Interviewer: The target is an HD domain-containing protein from Bacillota: MSNILEKAKEIARKAHLGQKDKAGEDYIYHPLWVSAHVDGEKTKTAALLHDVLEDTSVTSKDLLNQGIPREIVNSVIVLTRKSGEDYFDYIKRVKKDPVARQVKIADLKHNIDLSRLPKVTEEDIKRNKKYRKALEYLEN

The starting binder is a nanobody, numbered sequentially along its chain: QVQLQESGGGLVQAGGSLRLSCAASGSTISNLNVGWYRQAPGKQREFVAISQKRSINYAGSVKGRFTISRDNAKNTVYLQMNSLEPEDTAVYYCNVLVNLVDYWGQGTQVTVSA

The predicted pose of the binder on its target:
Amino acid sequence: MSNILEKAKEIARKAHLGQKDKAGEDYIYHPLWVSAHVDGEKTKTAALLHDVLEDTSVTSKDLLNQGIPREIVNSVIVLTRKSGEDYFDYIKRVKKDPVARQVKIADLKHNIDLSRLPKVTEEDIKRNKKYRKALEYLEN
Amino acid sequence: QVQLQESGGGLVQAGGSLRLSCAASGSTISNLNVGWYRQAPGKQREFVAISQKRSINYAGSVKGRFTISRDNAKNTVYLQMNSLEPEDTAVYYCNVLVNLVDYWGQGTQVTVSA
């Protein structure tokens, strides 16, 4: 059912309006890419929304009020790193939710592609190594 | 009901500076997406700057010259505009996203003379 997908796209576009990625491109292309690289309506919807709670003023209550089903909102919450949470503890939590797991795998695959960056810093390389470890863990 | 009131526009010579203010009522803006847009005569409204939960972003044409900021005590958003150019002439609008609804002010005119 594409109605929920279209709603999620609308929410994500509005929430990320003006936001840029590390390459200087509109941030919305990231959740769109992640959604295109996962399977199933539930998972595609979570992918579209996966950074909305972390990066923007939009809340889980806003998502519910817009008609996003609670099970999808719960997966978006799982995908949102808690303040002060150890990164690999976060990844372990994500692995336990099948929807969040698939989304995070696609998310990491997109973020690992350093060729998208005009200039690769030492910090980018360190983050890439962390992401590759997380990806290996999530795929196994 | 959220209301936004812009102020601080005016006429300035190229190379000058202005600070725009956007006073908000009806909602606290401290944790909200807030932004500035502008519209020159005969053109579409265009993005200028946005402040979000984790990031601040600028249009390429204003980066390094404009700075968005907030004063939570006054429930007010600012746009500091330096090194103004005639191309910056436009009506400037502030925008706030509240519960996934965009609220816009009435706008303030900025005119930059050569």

Designer: None of these binders has been made or tested, so all structures and outcomes are computed predictions.

Interviewer: The first edit is Gln52Leu in CDR2. The glutamine hydrogen-bonds to the backbone of target Ala15 and rests against target Gln19. Does leucine bring stronger binding?

Designer: Yes, far stronger binding is predicted, and this mutant becomes the template, the design that edits build on. Leucine gives up the hydrogen bond but stays against Gln19, so a nonpolar side chain may fit better here. Among other shifts, binder Asp102 gains a salt bridge with target Lys14.

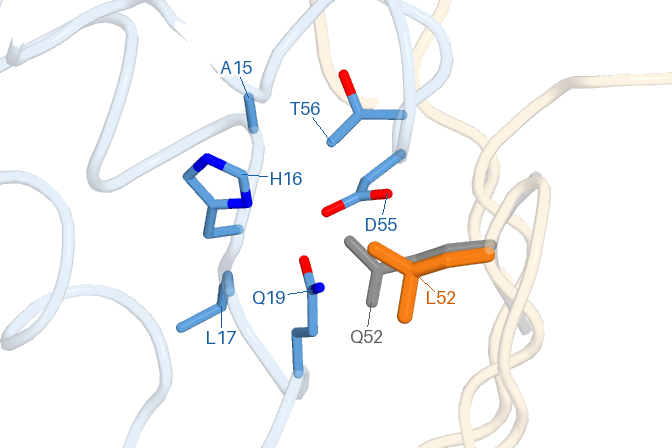
Gln52Leu, with the old side chain gray, the new one orange, and target residues including Ala15 and Gln19 blue. Here and below, any dashes link polar atoms that lie close in one sampled model; the text counts only contacts that most of the models share.

Interviewer: Binder Asn57, also in CDR2, hydrogen-bonds to the backbone of target Gly18 and touches target Lys20. Would Asn57Asp compromise the hold?

Designer: Yes, severely, by prediction. The mutant has no reliable placement on the target. Aspartate cannot donate a hydrogen bond as the amide can, and its charge may sit poorly beside backbone carbonyls.

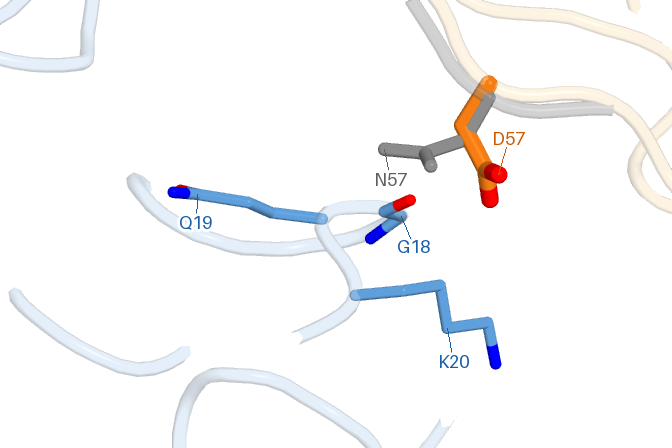
Asn57Asp, overlaid on the template's pose, beside target Gly18, Gln19 and Lys20.

Interviewer: Binder Asn31 in CDR1 grazes target Thr56 and Ser57, while binder Leu52 meets target Gln19. Is Asn31Gly+Leu52Gly an upgrade?

Designer: No, a large predicted downgrade, with no clear binding arrangement. Glycines remove packing surface and can loosen loops, but this pair alone cannot show which edit matters.

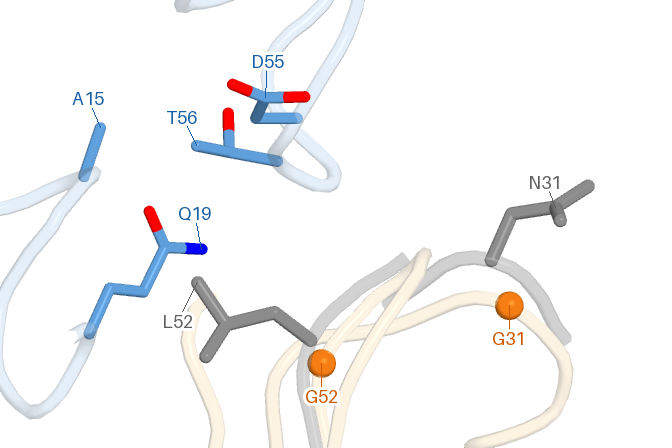
Asn31Gly+Leu52Gly with target Ala15, Gln19, Asp55 and Thr56.

Interviewer: In CDR3, Leu97 touches target Lys14 and Ser57, and Leu100 nestles against target Ile11, Val58 and Gln66. If I order Leu97Lys+Leu100Asn, should it bind better or worse than the template?

Designer: Far worse in the prediction, and no dependable pose emerges. Polar replacements probably spoil the nonpolar packing, though neither edit can be blamed separately.

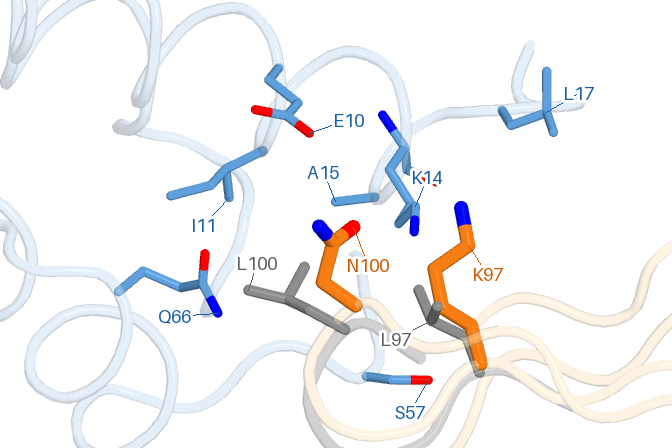
Leu97Lys+Leu100Asn, overlaid on the template's pose, near target Ile11, Lys14, Ser57 and Gln66.

Interviewer: Leu52Gly alone removes the side chain beside target Gln19. Which binds more tightly, mutant or template?

Designer: The template, by a wide predicted margin. The mutant cannot be placed with confidence. Losing this leucine is enough by itself, suggesting that the position needs side-chain bulk.

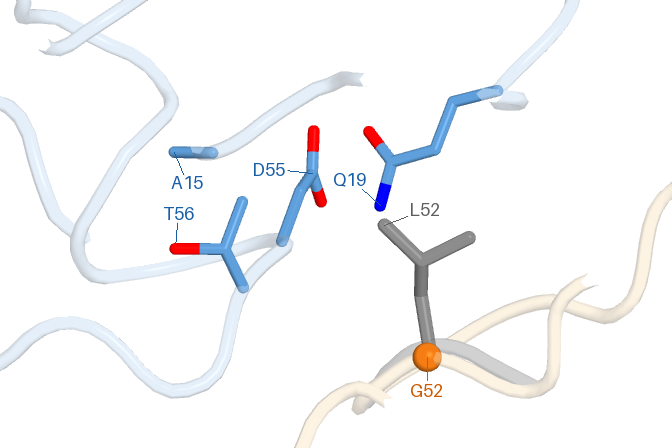
Leu52Gly with target Ala15, Gln19, Asp55 and Thr56.

Interviewer: Thr28 in CDR1 has no lasting target contact, and Asp102 in CDR3 has that salt bridge to target Lys14. True or false: Thr28Ser+Asp102Phe and the template bind about equally?

Designer: False; the mutant is predicted to bind better and becomes the template. Phenylalanine lies against target Lys14 and Leu17, while binder Ser28 remains unengaged. Covering the leucine and the lysine's hydrocarbon stem may be worth more than the salt bridge, although the edits come together and other contacts shift too.

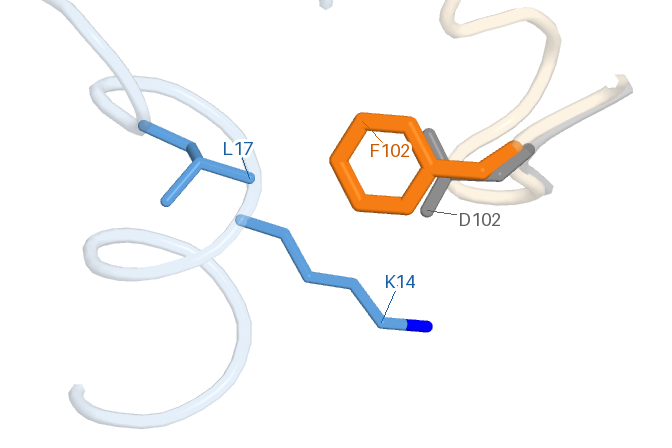
Asp102Phe beside target Lys14 and Leu17.

Interviewer: Binder Asn57 now touches target Gln19 and Lys20, hydrogen-bonding to the latter's backbone, and binder Phe102 covers target Lys14 and Leu17. Does Asn57Trp+Phe102Tyr strengthen binding?

Designer: No, predicted binding weakens. Tryptophan keeps both neighbors but loses the hydrogen bond, while tyrosine keeps its packing and adds a bond to the Lys14 backbone. The loss may outweigh the gain, but neither edit is isolated.

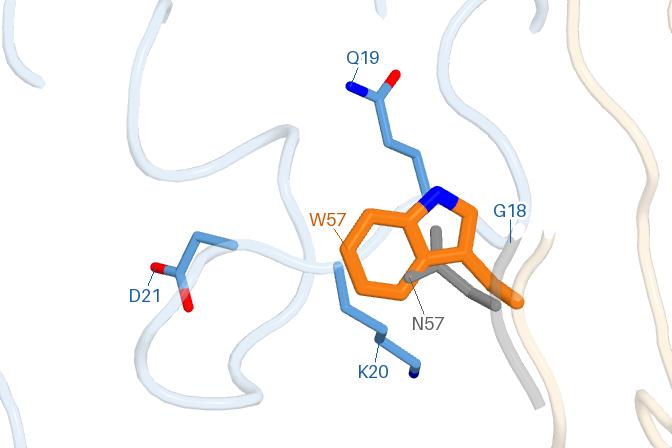
Asn57Trp beside target Gly18, Gln19, Lys20 and Asp21.

Interviewer: Binder Leu100 sits among target Ile11, Lys14, Val58, Asp62 and Gln66, its backbone hydrogen-bonded to Lys14. Would Leu100Tyr compromise the hold?

Designer: Yes, the predicted hold is far weaker, with no trustworthy pose. Tyrosine's larger, rigid ring may not fit a site that accommodates leucine.

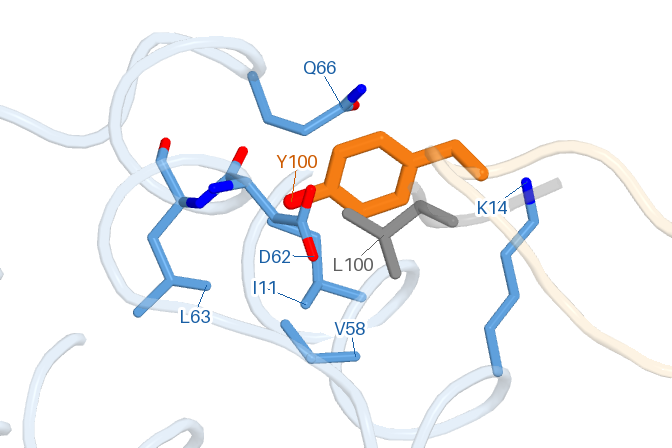
Leu100Tyr, overlaid on the template's pose, among target Ile11, Lys14, Val58, Asp62 and Gln66.

Interviewer: Back to binder Asn57, against target Gln19 and bonded to the backbone of target Lys20. Is Asn57Ser an upgrade?

Designer: Yes, a predicted upgrade, and it becomes the template. Serine keeps the same packing and hydrogen bond, so the contacts don't explain the gain. Perhaps a smaller neutral side chain makes that bond with less strain.

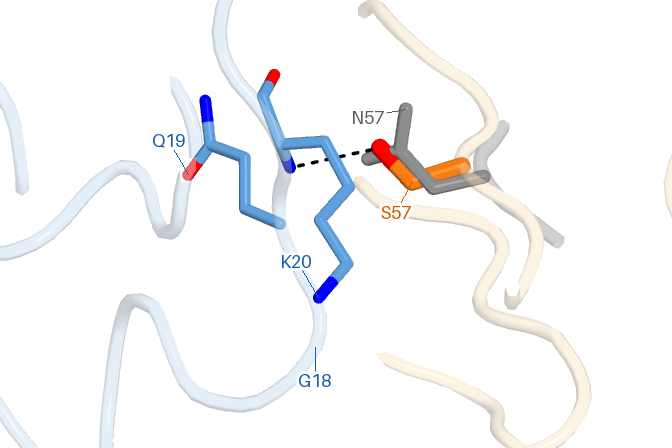
Asn57Ser beside target Gly18, Gln19 and Lys20.

Interviewer: Binder Asn31 skims target Thr56 and Ser57, and Ile50 in CDR2 rests on target Gly18. I'm considering ordering Asn31Tyr+Ile50Leu. Better or worse?

Designer: Neither; predicted binding is about the same, so the template stays. Tyrosine only brushes target Ser57. Leucine reaches target Gln19 as well as Gly18, while hydrogen bonds elsewhere are gained and lost, perhaps cancelling out.

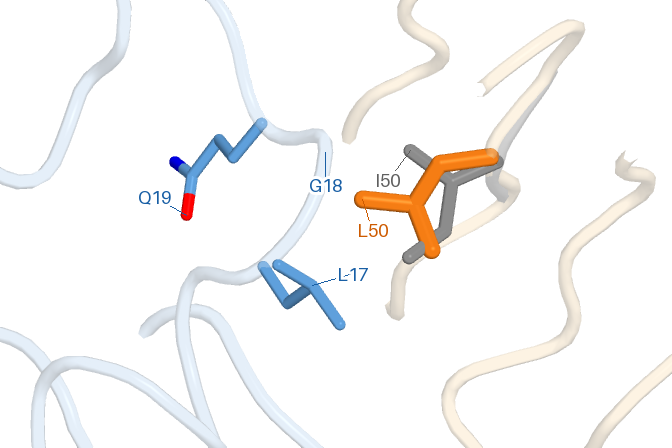
Ile50Leu beside target Leu17, Gly18 and Gln19.

Interviewer: Binder Leu97 hydrogen-bonds through its backbone to target Ser57. Which binds more tightly, Leu97His or the template?

Designer: The template is predicted to, by far, and the mutant finds no convincing pose. A backbone bond doesn't explain that sensitivity. The leucine may help shape CDR3 in a way that polar replacements cannot.

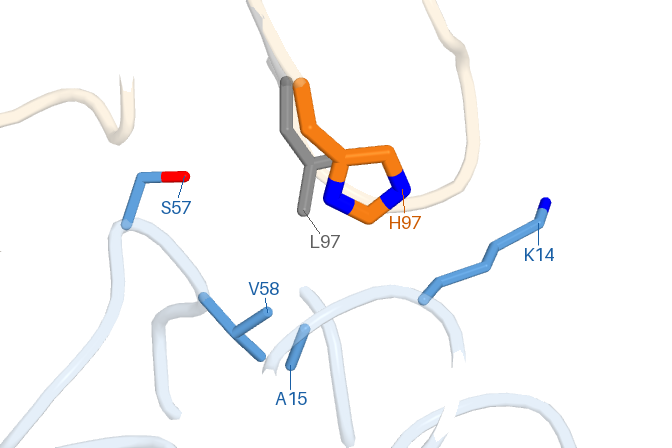
Leu97His, overlaid on the template's pose, near target Lys14, Ala15, Ser57 and Val58.

Interviewer: Leu32 in CDR1 leans on target Ser57, and binder Leu100 occupies the site around target Ile11 and Val58. True or false: Leu32Trp+Leu100Trp binds about as well as the template?

Designer: False; its modelled binding is far worse. Binder Trp32 hardly reaches target Ser57, yet Trp100 keeps the leucine's contacts and adds a hydrogen bond to target Gln66. The contacts don't explain so large a drop, though either bulky ring could introduce strain.

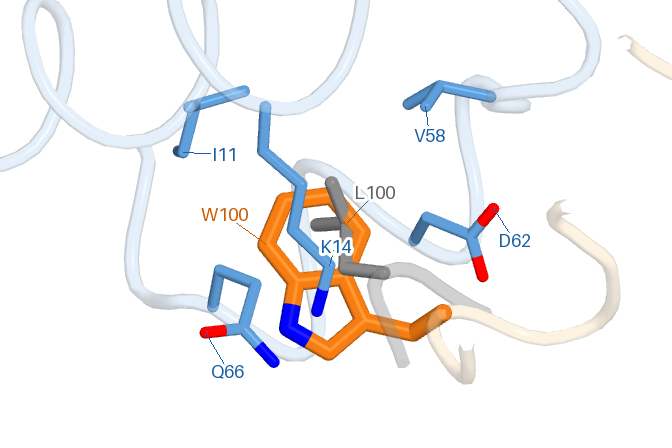
Leu100Trp among target Ile11, Lys14, Val58, Asp62 and Gln66.

Interviewer: Asn33 in CDR1 hydrogen-bonds to the backbones of target Ala15 and Ser57 and touches target Thr56. Does Asn33Thr bring stronger binding?

Designer: No, predicted binding weakens sharply. Threonine still bonds to target Ser57, but the side-chain bonds to the target's backbone disappear. It is probably too short to bridge those two stretches as asparagine does.

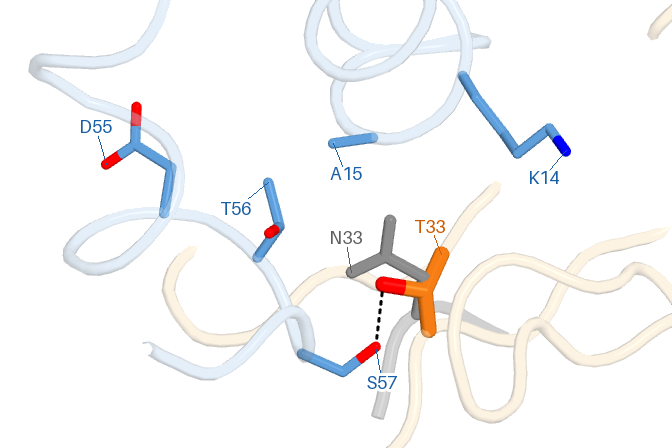
Asn33Thr near target Ala15, Thr56 and Ser57.

Interviewer: Lys53 in CDR2 lies along target Asp55 and Thr56 and hydrogen-bonds to the backbones of target Leu53 and Asp55. Would Lys53Gly compromise the hold?

Designer: Yes, a large loss is expected. Only its backbone-to-backbone bond with Asp55 survives. Lysine's long stem and amino tip apparently both contribute, and glycine may also loosen the loop.

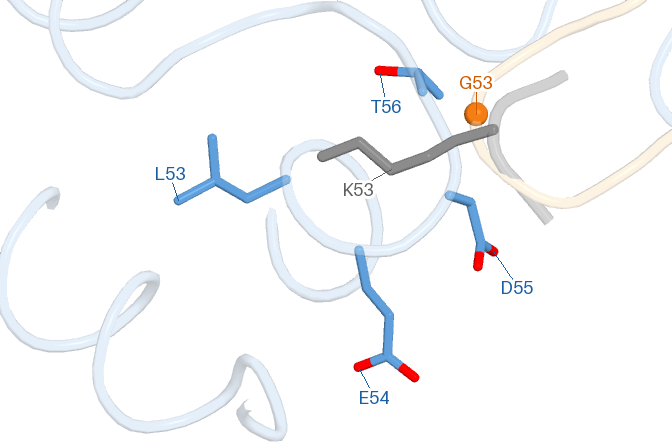
Lys53Gly beside target Leu53, Glu54, Asp55 and Thr56.

Interviewer: Take Ile50Leu alone, where the isoleucine meets target Gly18. Is that an upgrade?

Designer: No, more of a sidegrade in the prediction, so the template keeps isoleucine. Leucine again adds target Gln19. Binder Lys53 trades one hydrogen bond for another and binder Asn33 loses one, which may offset the extra packing.

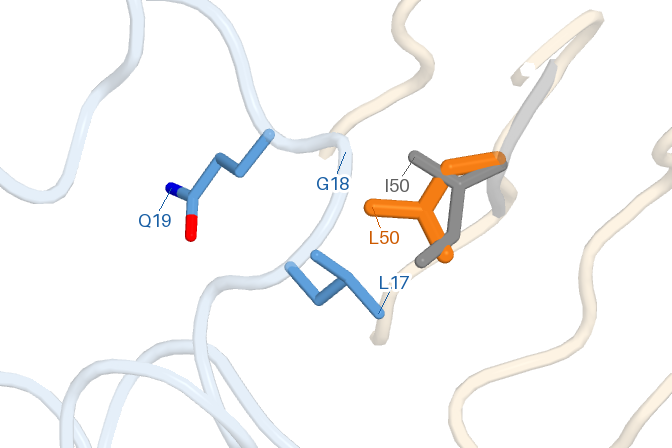
Ile50Leu with target Leu17, Gly18 and Gln19.

Interviewer: Binder Phe102 covers target Lys14 and Leu17. If I order Phe102Arg, should I expect better or worse binding?

Designer: Worse; computed binding drops. Arginine touches Leu17 and bonds to the Lys14 backbone, but no longer packs against that lysine, and binder Leu100 loses its bond there. A positive charge probably suits this patch less than a nonpolar ring does.

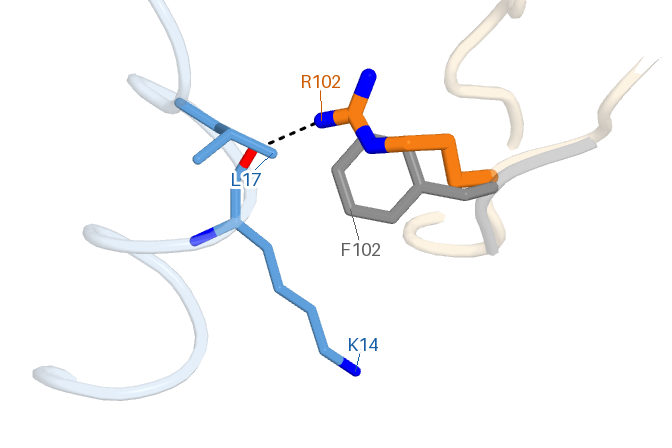
Phe102Arg beside target Lys14 and Leu17.

Interviewer: In CDR2, Ser55 just brushes target Gln19, and Tyr58 grazes target Lys20. Which binds more tightly, Ser55Arg+Tyr58Lys or the template?

Designer: The template, by a large predicted margin. Neither new side chain holds a steady contact, and binder Leu32 and Asn33 lose some of theirs. The added charges or the missing tyrosine may shift how the binder sits.

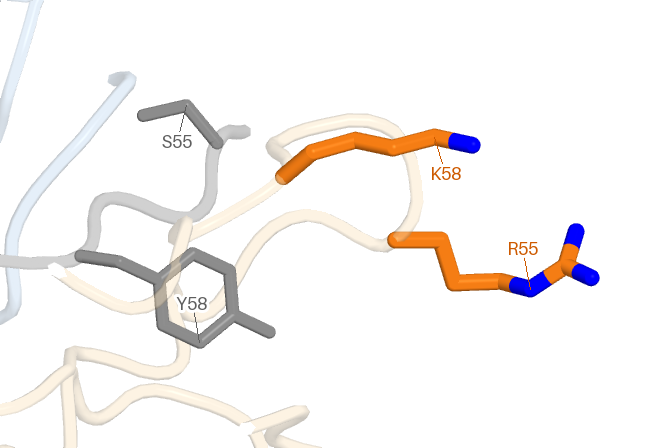
Ser55Arg+Tyr58Lys, with the template overlaid on the new pose and no target residue near enough to draw.

Interviewer: Arg54 in CDR2 rests against target Glu54. True or false: Arg54Tyr and the template bind about equally?

Designer: False; the mutant is predicted to bind far worse. Tyrosine leaves target Glu54, its backbone bonding to target Ser83 instead, and binder Lys53 loses its packing against target Asp55. Arginine's positive charge probably suits this acidic stretch.

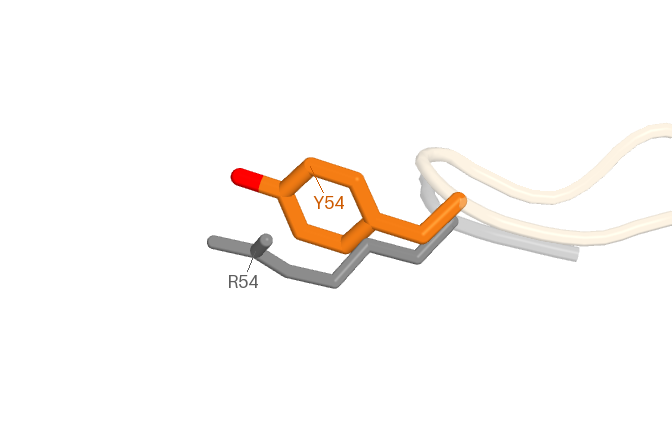
Arg54Tyr, with the template overlaid on the new pose and no target residue near enough to draw.

Interviewer: Which design comes out best overall?

Designer: Thr28Ser+Gln52Leu+Asn57Ser+Asp102Phe, with a confidently modelled interface and far better predicted binding than the start: QVQLQESGGGLVQAGGSLRLSCAASGSSISNLNVGWYRQAPGKQREFVAISLKRSISYAGSVKGRFTISRDNAKNTVYLQMNSLEPEDTAVYYCNVLVNLVFYWGQGTQVTVSA

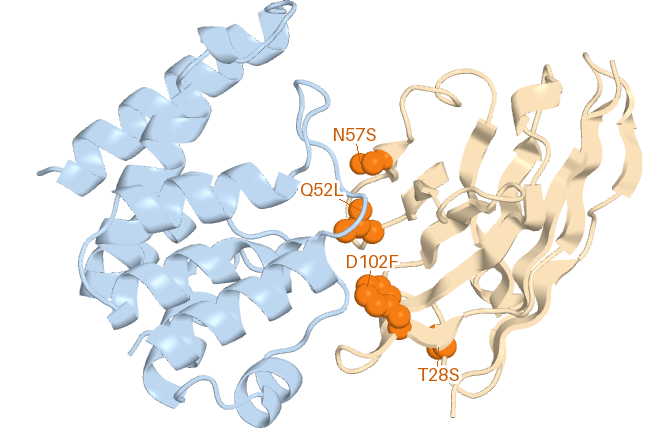
The final complex, with the target pale blue, the binder pale orange and the changed side chains as orange spheres.

Interviewer: What does this target want from a binder?

Designer: The predictions favor well-sized nonpolar side chains: Leu52 against target Gln19, Leu100 beside target Ile11 and Val58, and Phe102 over target Lys14 and Leu17. They also favor keeping binder Leu97, while position 50 accepts isoleucine or leucine.

For polar contacts, they favor the binder's Asn33 bridging two stretches of target backbone, its small, neutral Ser57 bonding to the backbone of target Lys20, and its positive Lys53 and Arg54 beside target Glu54 and Asp55.

In the binder, they argue against glycine at 52 or 53, threonine at 33, aspartate at 57, histidine at 97, tyrosine at 54 or 100, and arginine at 102. Paired edits add cautions against tryptophans at 32 and 100 and positive charges at 55 and 58, even though those last two positions scarcely reach the target.